Interviewer: The target is a bacterial transketolase C-terminal domain-containing protein: PYTIEIGKANVTREGEDLTIVAIGKMVAVAEETAEKLAEDNVSVEVIDLRSVSPWDKETVLESVKKTGRLIVIDESNPQFNVAGDVASVIGDIGFDYLDGPIKKVTAPDTPVPFAANLEQAYIPNVDKVLDVASELIEDLKTVNS

The starting binder is: DLREALLRTKREIEELVERGDYTAREIRRIIRDNLRGSRATRLFFYDFFLRQGRSAEELAEALEEMAEEV

Backbone model:
Amino acid sequence: PYTIEIGKANVTREGEDLTIVAIGKMVAVAEETAEKLAEDNVSVEVIDLRSVSPWDKETVLESVKKTGRLIVIDESNPQFNVAGDVASVIGDIGFDYLDGPIKKVTAPDTPVPFAANLEQAYIPNVDKVLDVASELIEDLKTVNS
Amino acid sequence: DLREALLRTKREIEELVERGDYTAREIRRIIRDNLRGSRATRLFFYDFFLRQGRSAEELAEALEEMAEEV
């Protein structure tokens, strides 16, 4: 039977202005963020990383070469997640293509809350990603105001 | 080749100026696409055009001047 190659990421939305790399449930968050940014004429590329060990360096790098801006969303603990490795590797091998700092949106470095409503505020959400994206794309939003 | 990238950037910007209907975002994309691997140069022209508010015509002139120096 045919299987998808282990380690390959999937570009779920093509874009030119900002790359968002997401893992697991965060792909839906990234897609909704992309839809909202499209309302401001910001074209977001969304990558479902799918595999964290190994992760697809080529797909992420090629996207960053195009967009120049990268956010990585990972709901895992920030001390022990792939987002740090992605930021480190792309910050090294992709440095010349970056227009600004690589941003991570991860869960806080605290114990996971028990209550469901507190858990929703704990994990990355669209509003948190939009706040981070706004910092990275300031020049794209303010040029025509 | 940086010289070639600068001249291509200038040419594409001049095409937009002739068209007469362009946005700053289109100019930024032309800079980005042609100068992807030249971060310092790319950021210099972003600052020149976007932050300093220079015209597209001034930008084309600056690109040519730098191309002559490299």
């Amino acid at each position: 039977p045919y299987t998808i190659e282990i380690g390959k990421a999937n570009v779920t939305r093509e874009g030119e202005d900002l790359t968002i790399v997401a893992i697991g449930k965060m792909v839906a968050v990234a897609e909704e963020t992309a839809e909202k940014l499209a309302e401001d004429n910001v074209s977001v590329e969304v990558i479902d990383l799918r595999s964290v060990s190994p992760w697809d360096k080529e797909t992420v790098l090629e996207s960053v070469k195009k967009t120049g801006r990268l956010i990585v969303i990972d709901e895992s603990n920030p001390q022990f997640n792939v987002a740090g490795d992605v930021a480190s590797v792309i910050g090294d091998i992709g440095f010349d293509y970056l227009d600004g700092p690589i941003k991570k949106v991860t869960a806080p470095d605290t114990p996971v809350p028990f209550a469901a409503n507190l858990e929703q505020a704990y994990i990355p959400n669209v509003d948190k990603v939009l706040d981070v994206a706004s910092e990275l794309i300031e020049d794209l939003k303010t040029v025509n105001s | 080749d940086l010289r070639e990238a600068l001249l291509r950037t200038k040419r594409e910007i001049e095409e937009l100026v002739e068209r007469g209907d362009y946005t700053a975002r289109e100019i930024r994309r032309i800079i980005r696409d042609n100068l992807r691997g030249s971060r310092a140069t790319r950021l210099f022209f972003y600052d020149f055009f976007l932050r300093q508010g220079r015209s597209a015509e001034e930008l084309a002139e600056a690109l040519e001047e730098m191309a002559e120096e490299v």

Designer: Every structure and binding verdict here comes from computation, not measurement.

Interviewer: Are the mutations A24K, R25E and Y46E predicted to make a better binder?

Designer: No, a worse one, with no reliable placement. Binder R25 pairs with target D17, and binder Y46 hydrogen-bonds to target D99. Glutamates plausibly repel both aspartates, so the starting design remains the reference.

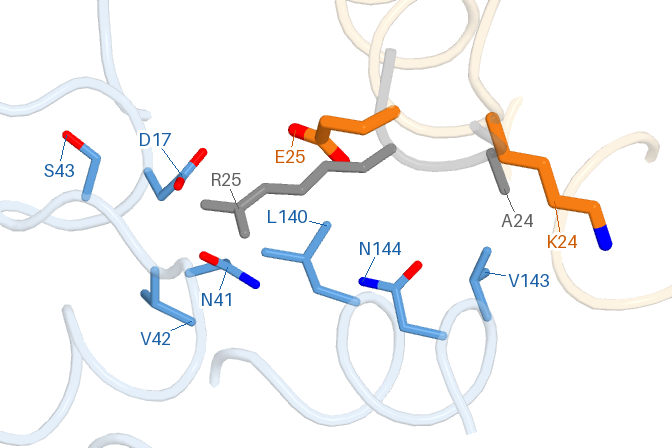
R25E and A24K near target D17, N41 and V143, with old side chains gray, new ones orange and target residues blue. Throughout, dashed lines are the polar contacts of just the one model drawn; the text follows the consensus of the predictions, so the two can differ.

Interviewer: Is predicted binding gained or reduced with A24I, R28V and R36K?

Designer: Neither; it's about unchanged, and the reference stays. I24 shifts from target V143 to T142. V28 loses salt bridges to target D99 and D139 but escapes a like charge, target R69, so those effects may cancel. K36 keeps only the packing on target Y97.

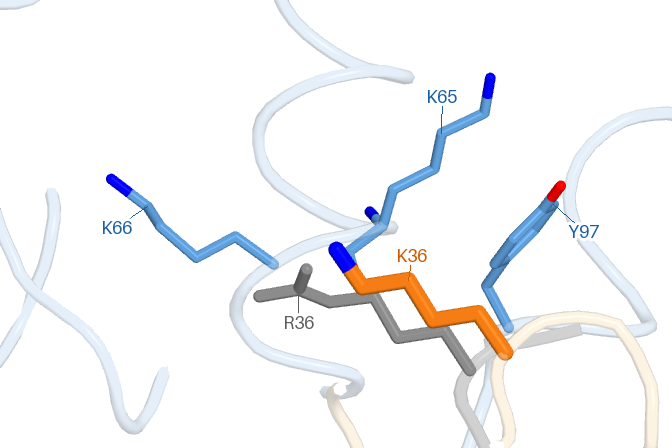
R36K beside target K65, K66 and Y97.

Interviewer: Estimate whether R25W, R42I and Y46R improve, impair or maintain binding.

Designer: They likely impair it, and the docking becomes uncertain. Binder R42, in helix 3, pairs with target D99 and hydrogen-bonds to the backbone just before it. Isoleucine's side chain can do neither, and tryptophan cannot replace R25's salt bridge.

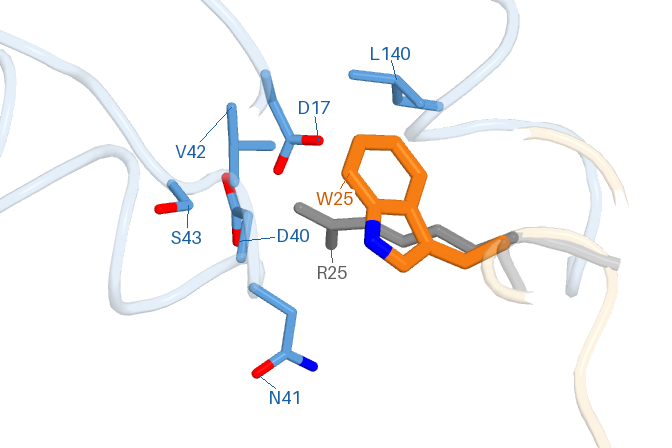
R25W, laid onto the earlier pose, near target D17 and N41.

Interviewer: Is the R36L, R39E, L50M candidate worth synthesizing for tighter binding?

Designer: No, it's predicted to bind worse, without a clear position. Binder R39 lies against target F95 and D96 and hydrogen-bonds to the L98 backbone. Glutamate may suit that acidic neighborhood poorly, though its effect isn't isolated.

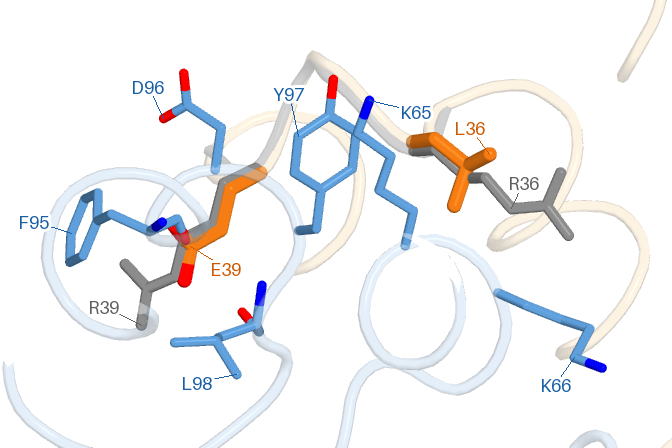
R36L and R39E, laid onto the earlier pose, near target K65, D96 and Y97.

Interviewer: Do R25K, R36L, G37K and L43F make a better binder?

Designer: Yes, by prediction, and this becomes the reference. K25 preserves the salt bridge to target D17, L36 rests on target Y97, and F43 stays against target D99. K37 makes no lasting contact. Binder R29 picks up backbone bonds to target E16 and K66, but no single mutation can take the credit.

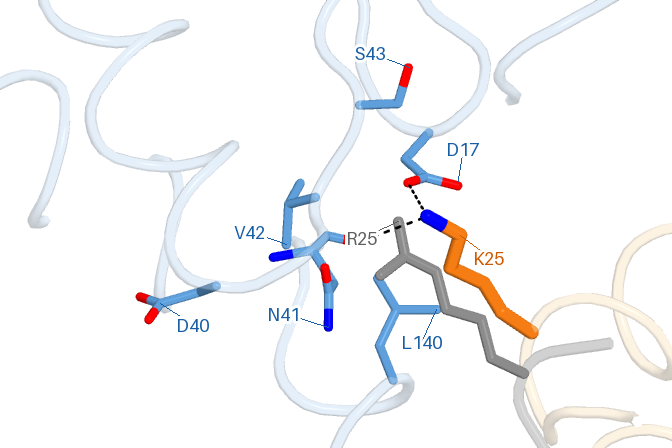
R25K beside target D17 and N41.

Interviewer: With L36A, R42L and F43Y, is binding gained or reduced?

Designer: Greatly reduced in the prediction, with no trustworthy arrangement. Alanine offers target Y97 less surface, and leucine cannot reproduce R42's bonds to target D96 and D99, a plausible cost.

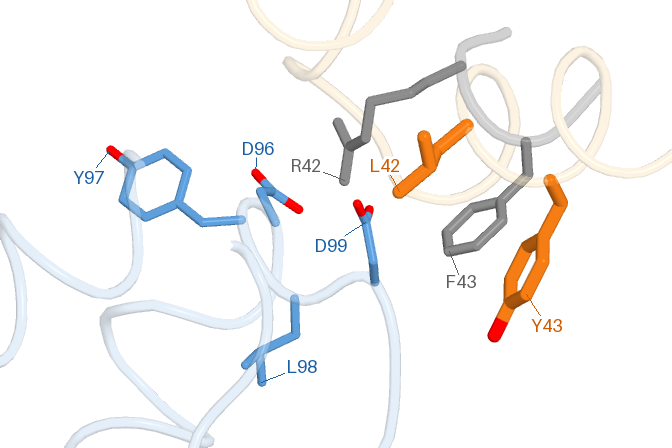
R42L and F43Y, laid onto the earlier pose, near target D96 and D99.

Interviewer: What's your estimate for K25R, R32K and F43L?

Designer: They likely improve binding, and all carry forward. R25 keeps target D17 and adds packing on E16. K32, in helix 2, gives up backbone bonds to target V64 through K66 but retains Y97 and D99, which L43 also touches. New salt bridges from binder R28 and R29 to target D17 and E16 may help.

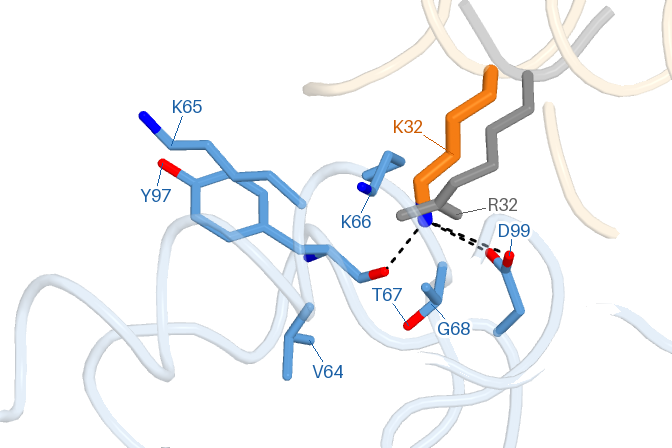
R32K near target K65, K66, Y97 and D99.

Interviewer: Would L36R, K37G and Y46R be worth making?

Designer: No, predicted binding is far worse, and the binder's placement is unresolved. Both loop residues being replaced lie on target Y97, while Y46 covers target D99. Losing that ring may matter, even though arginine's charge looks complementary.

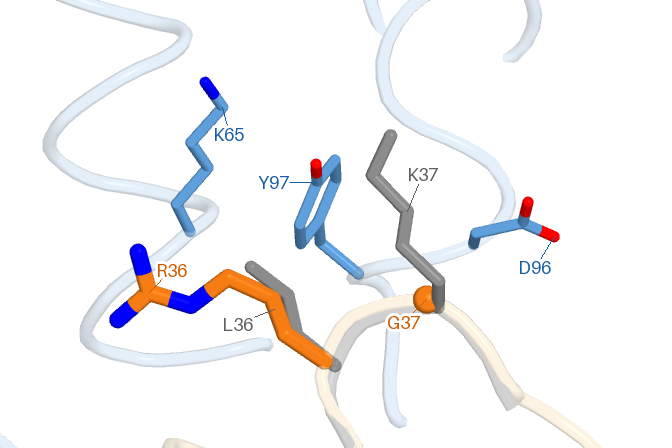
L36R and K37G near target K65, D96 and Y97.

Interviewer: Is the binder better with R28Y, K37G and L50V?

Designer: Yes, it's predicted to be, giving a new reference. Binder R28 sits close to target R69, whereas tyrosine hydrogen-bonds to that arginine and lies against L140 and V143. Trading repulsion for a bond and packing plausibly helps. V50 adds target T142 to its contacts, while G37 only grazes target D96.

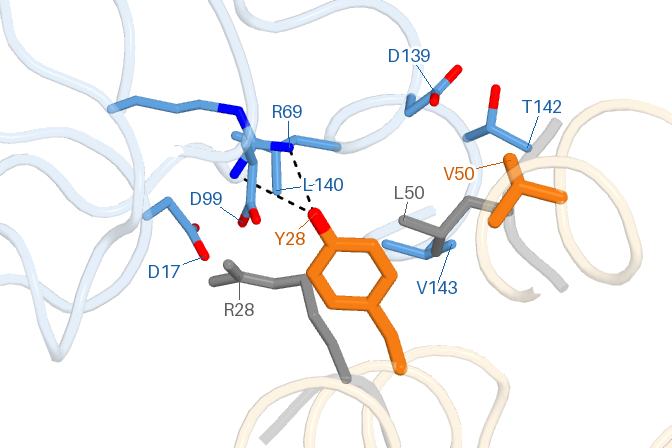
R28Y and L50V near target R69, L140, T142 and V143.

Interviewer: Do A24V, Y46T and R51K gain or reduce binding?

Designer: They sharply reduce predicted binding, leaving no dependable fit. Threonine may be too short to cover target D99 as Y46 does. Lysine could in principle keep R51's salt bridge to target D139, and valine could keep A24's contact with target V143, so the cause is uncertain.

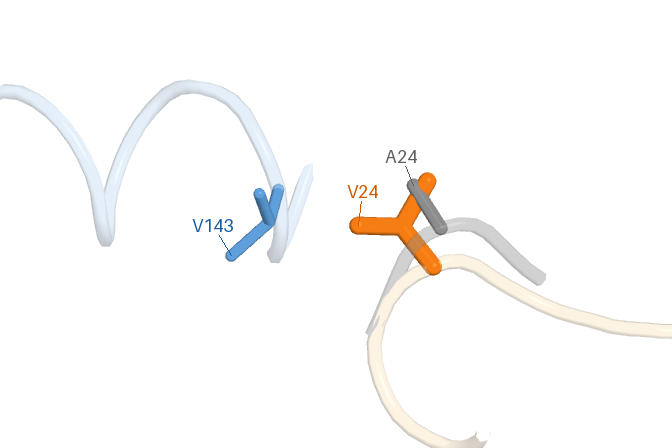
A24V, laid onto the earlier pose, beside target V143.

Interviewer: How would you estimate T23K, A24P and F49L?

Designer: They likely impair binding severely, and no convincing complex emerges. Binder A24 touches target V143, but T23 and F49 have no persistent target partners. The contacts don't explain this loss.

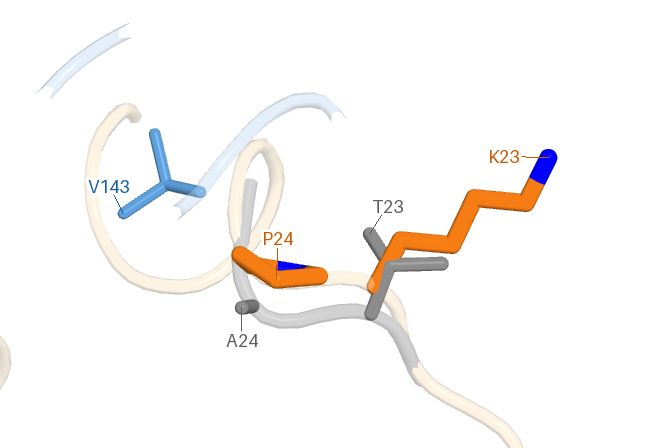
A24P and T23K, laid onto the earlier pose, near target V143.

Interviewer: Should I synthesize R25K, R29F and L36N for tighter binding?

Designer: No, expect far weaker binding. The binder docks differently, with residue 25 leaving target E16 and D17 for F95 and L98. F29 loses the backbone bonds to target E16 and K66, and N36 abandons target Y97. Lysine 25 appears in an earlier improvement, so it isn't harmful in every setting.

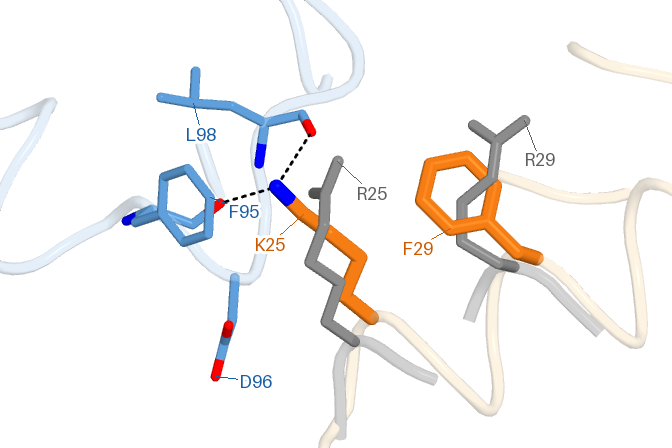
R25K and R29F, with the old binder laid onto the new pose, near target F95, D96 and L98.

Interviewer: Do R25V, R42F and R51Y give a better binder?

Designer: No, a far worse one by prediction, with no settled orientation. These binder arginines pair with target E16 and D17, D99, and D139 respectively. Neutral replacements presumably leave those acids without their partners.

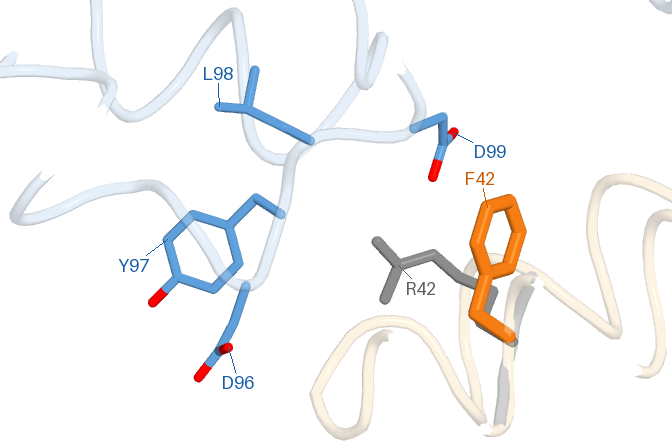
R42F, laid onto the earlier pose, near target D96 and D99.

Interviewer: Is binding gained or reduced by R25M, R29P and R42D?

Designer: Heavily reduced, the prediction says, and the docking is unreliable. Methionine lacks the charge for target D17, and aspartate would face target D99. Proline cannot make R29's backbone bonds and may distort helix 2.

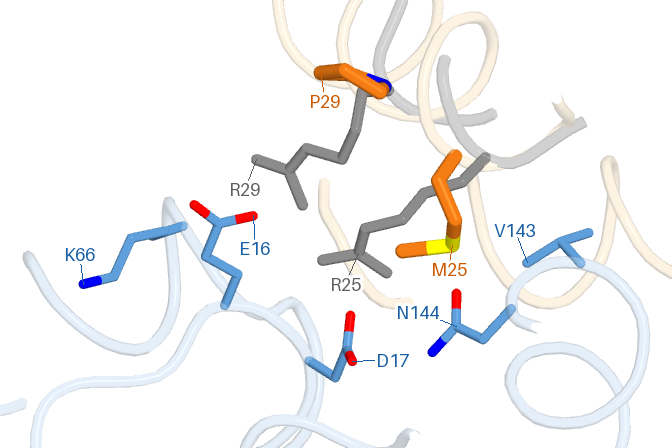
R25M and R29P, laid onto the earlier pose, near target E16, D17 and K66.

Interviewer: Estimate the effect of R29D, K32M, L36N and R51K.

Designer: They likely impair binding greatly, with no credible placement. M32 cannot keep the salt bridge to target D99, N36 offers target Y97 less nonpolar surface, and D29 brings negative charge near target E16. Any of these could contribute.

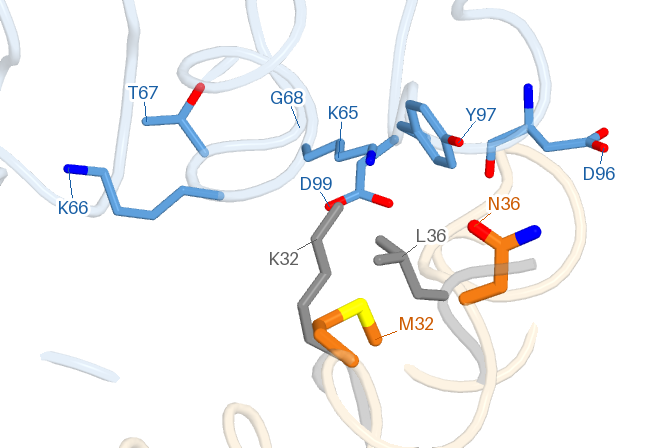
K32M and L36N, laid onto the earlier pose, near target K65, Y97 and D99.

Interviewer: Is the K32R, R39K, L43F candidate worth synthesizing?

Designer: No, it's predicted to bind far worse. Yet R32 adds backbone bonds to target V64 through K66, K39 still reaches target F95 and L98, and F43 stays on target D99. Apart from residue 39 no longer lying against target D96, the contacts offer little explanation.

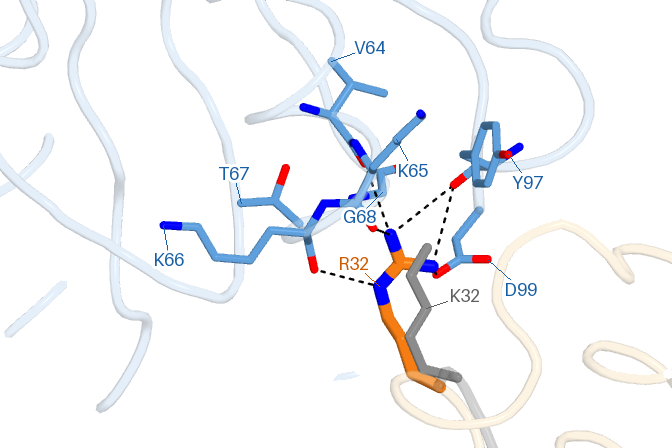
R32R's surroundings are target V64 through G68, Y97 and D99 in this close-up of K32R.

Interviewer: Do A24P, R29N and L36R make a better binder?

Designer: Yes, a predicted improvement, and all are kept. P24 stays against target V143, while N29 lets go of the target. R36 retains leucine's packing and adds backbone bonds to target K65 and K66, which may compensate. Binder K32 trades target Y97 and D99 for the E16 backbone. A24P and L36R also appear in much weaker candidates, so their company seems to matter.

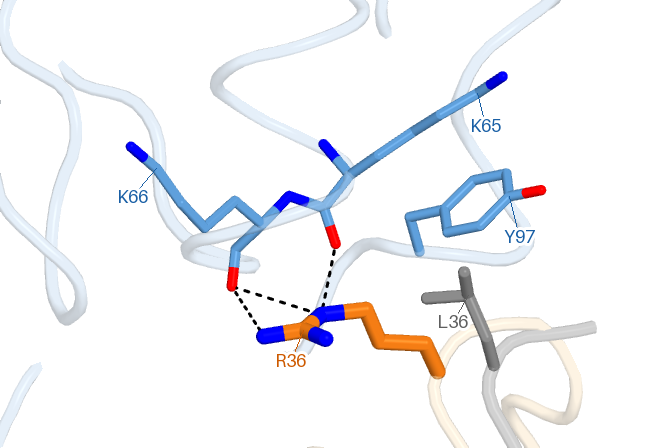
L36R beside target K65, K66 and Y97.

Interviewer: Which design comes out best overall?

Designer: That last candidate, predicted to bind far better than the start, with a confidently modelled interface. It differs by A24P, R28Y, R29N, R32K and L50V: DLREALLRTKREIEELVERGDYTPREIYNIIKDNLRGSRATRLFFYDFFVRQGRSAEELAEALEEMAEEV

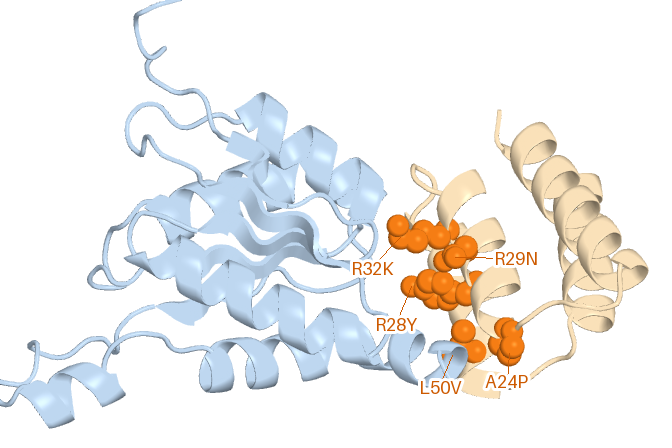
The final complex, with the target pale blue, the binder pale orange and side chains differing from the start as orange spheres.

Interviewer: What does this target want from a binder?

Designer: The predictions favor positive side chains that reach its acids and exposed backbone. On the binder, that means arginine or lysine at 25 for target D17, and arginines at 39 for the L98 backbone, 42 for D99 and 51 for D139. Binder K32 and R36 engage the backbone around target K66, although leucine also serves at 36.

They also favor tyrosine at binder 28, beside target R69 and L140, with Y46 and L43 over target D99. Compact nonpolar residues at binder 24 and 50 cover target V143.

Avoid acids facing the target's acids, uncharged residues at 25, and replacing R42 or Y46. Every candidate making such changes is predicted to bind worse, though always alongside other mutations, so these remain inferences.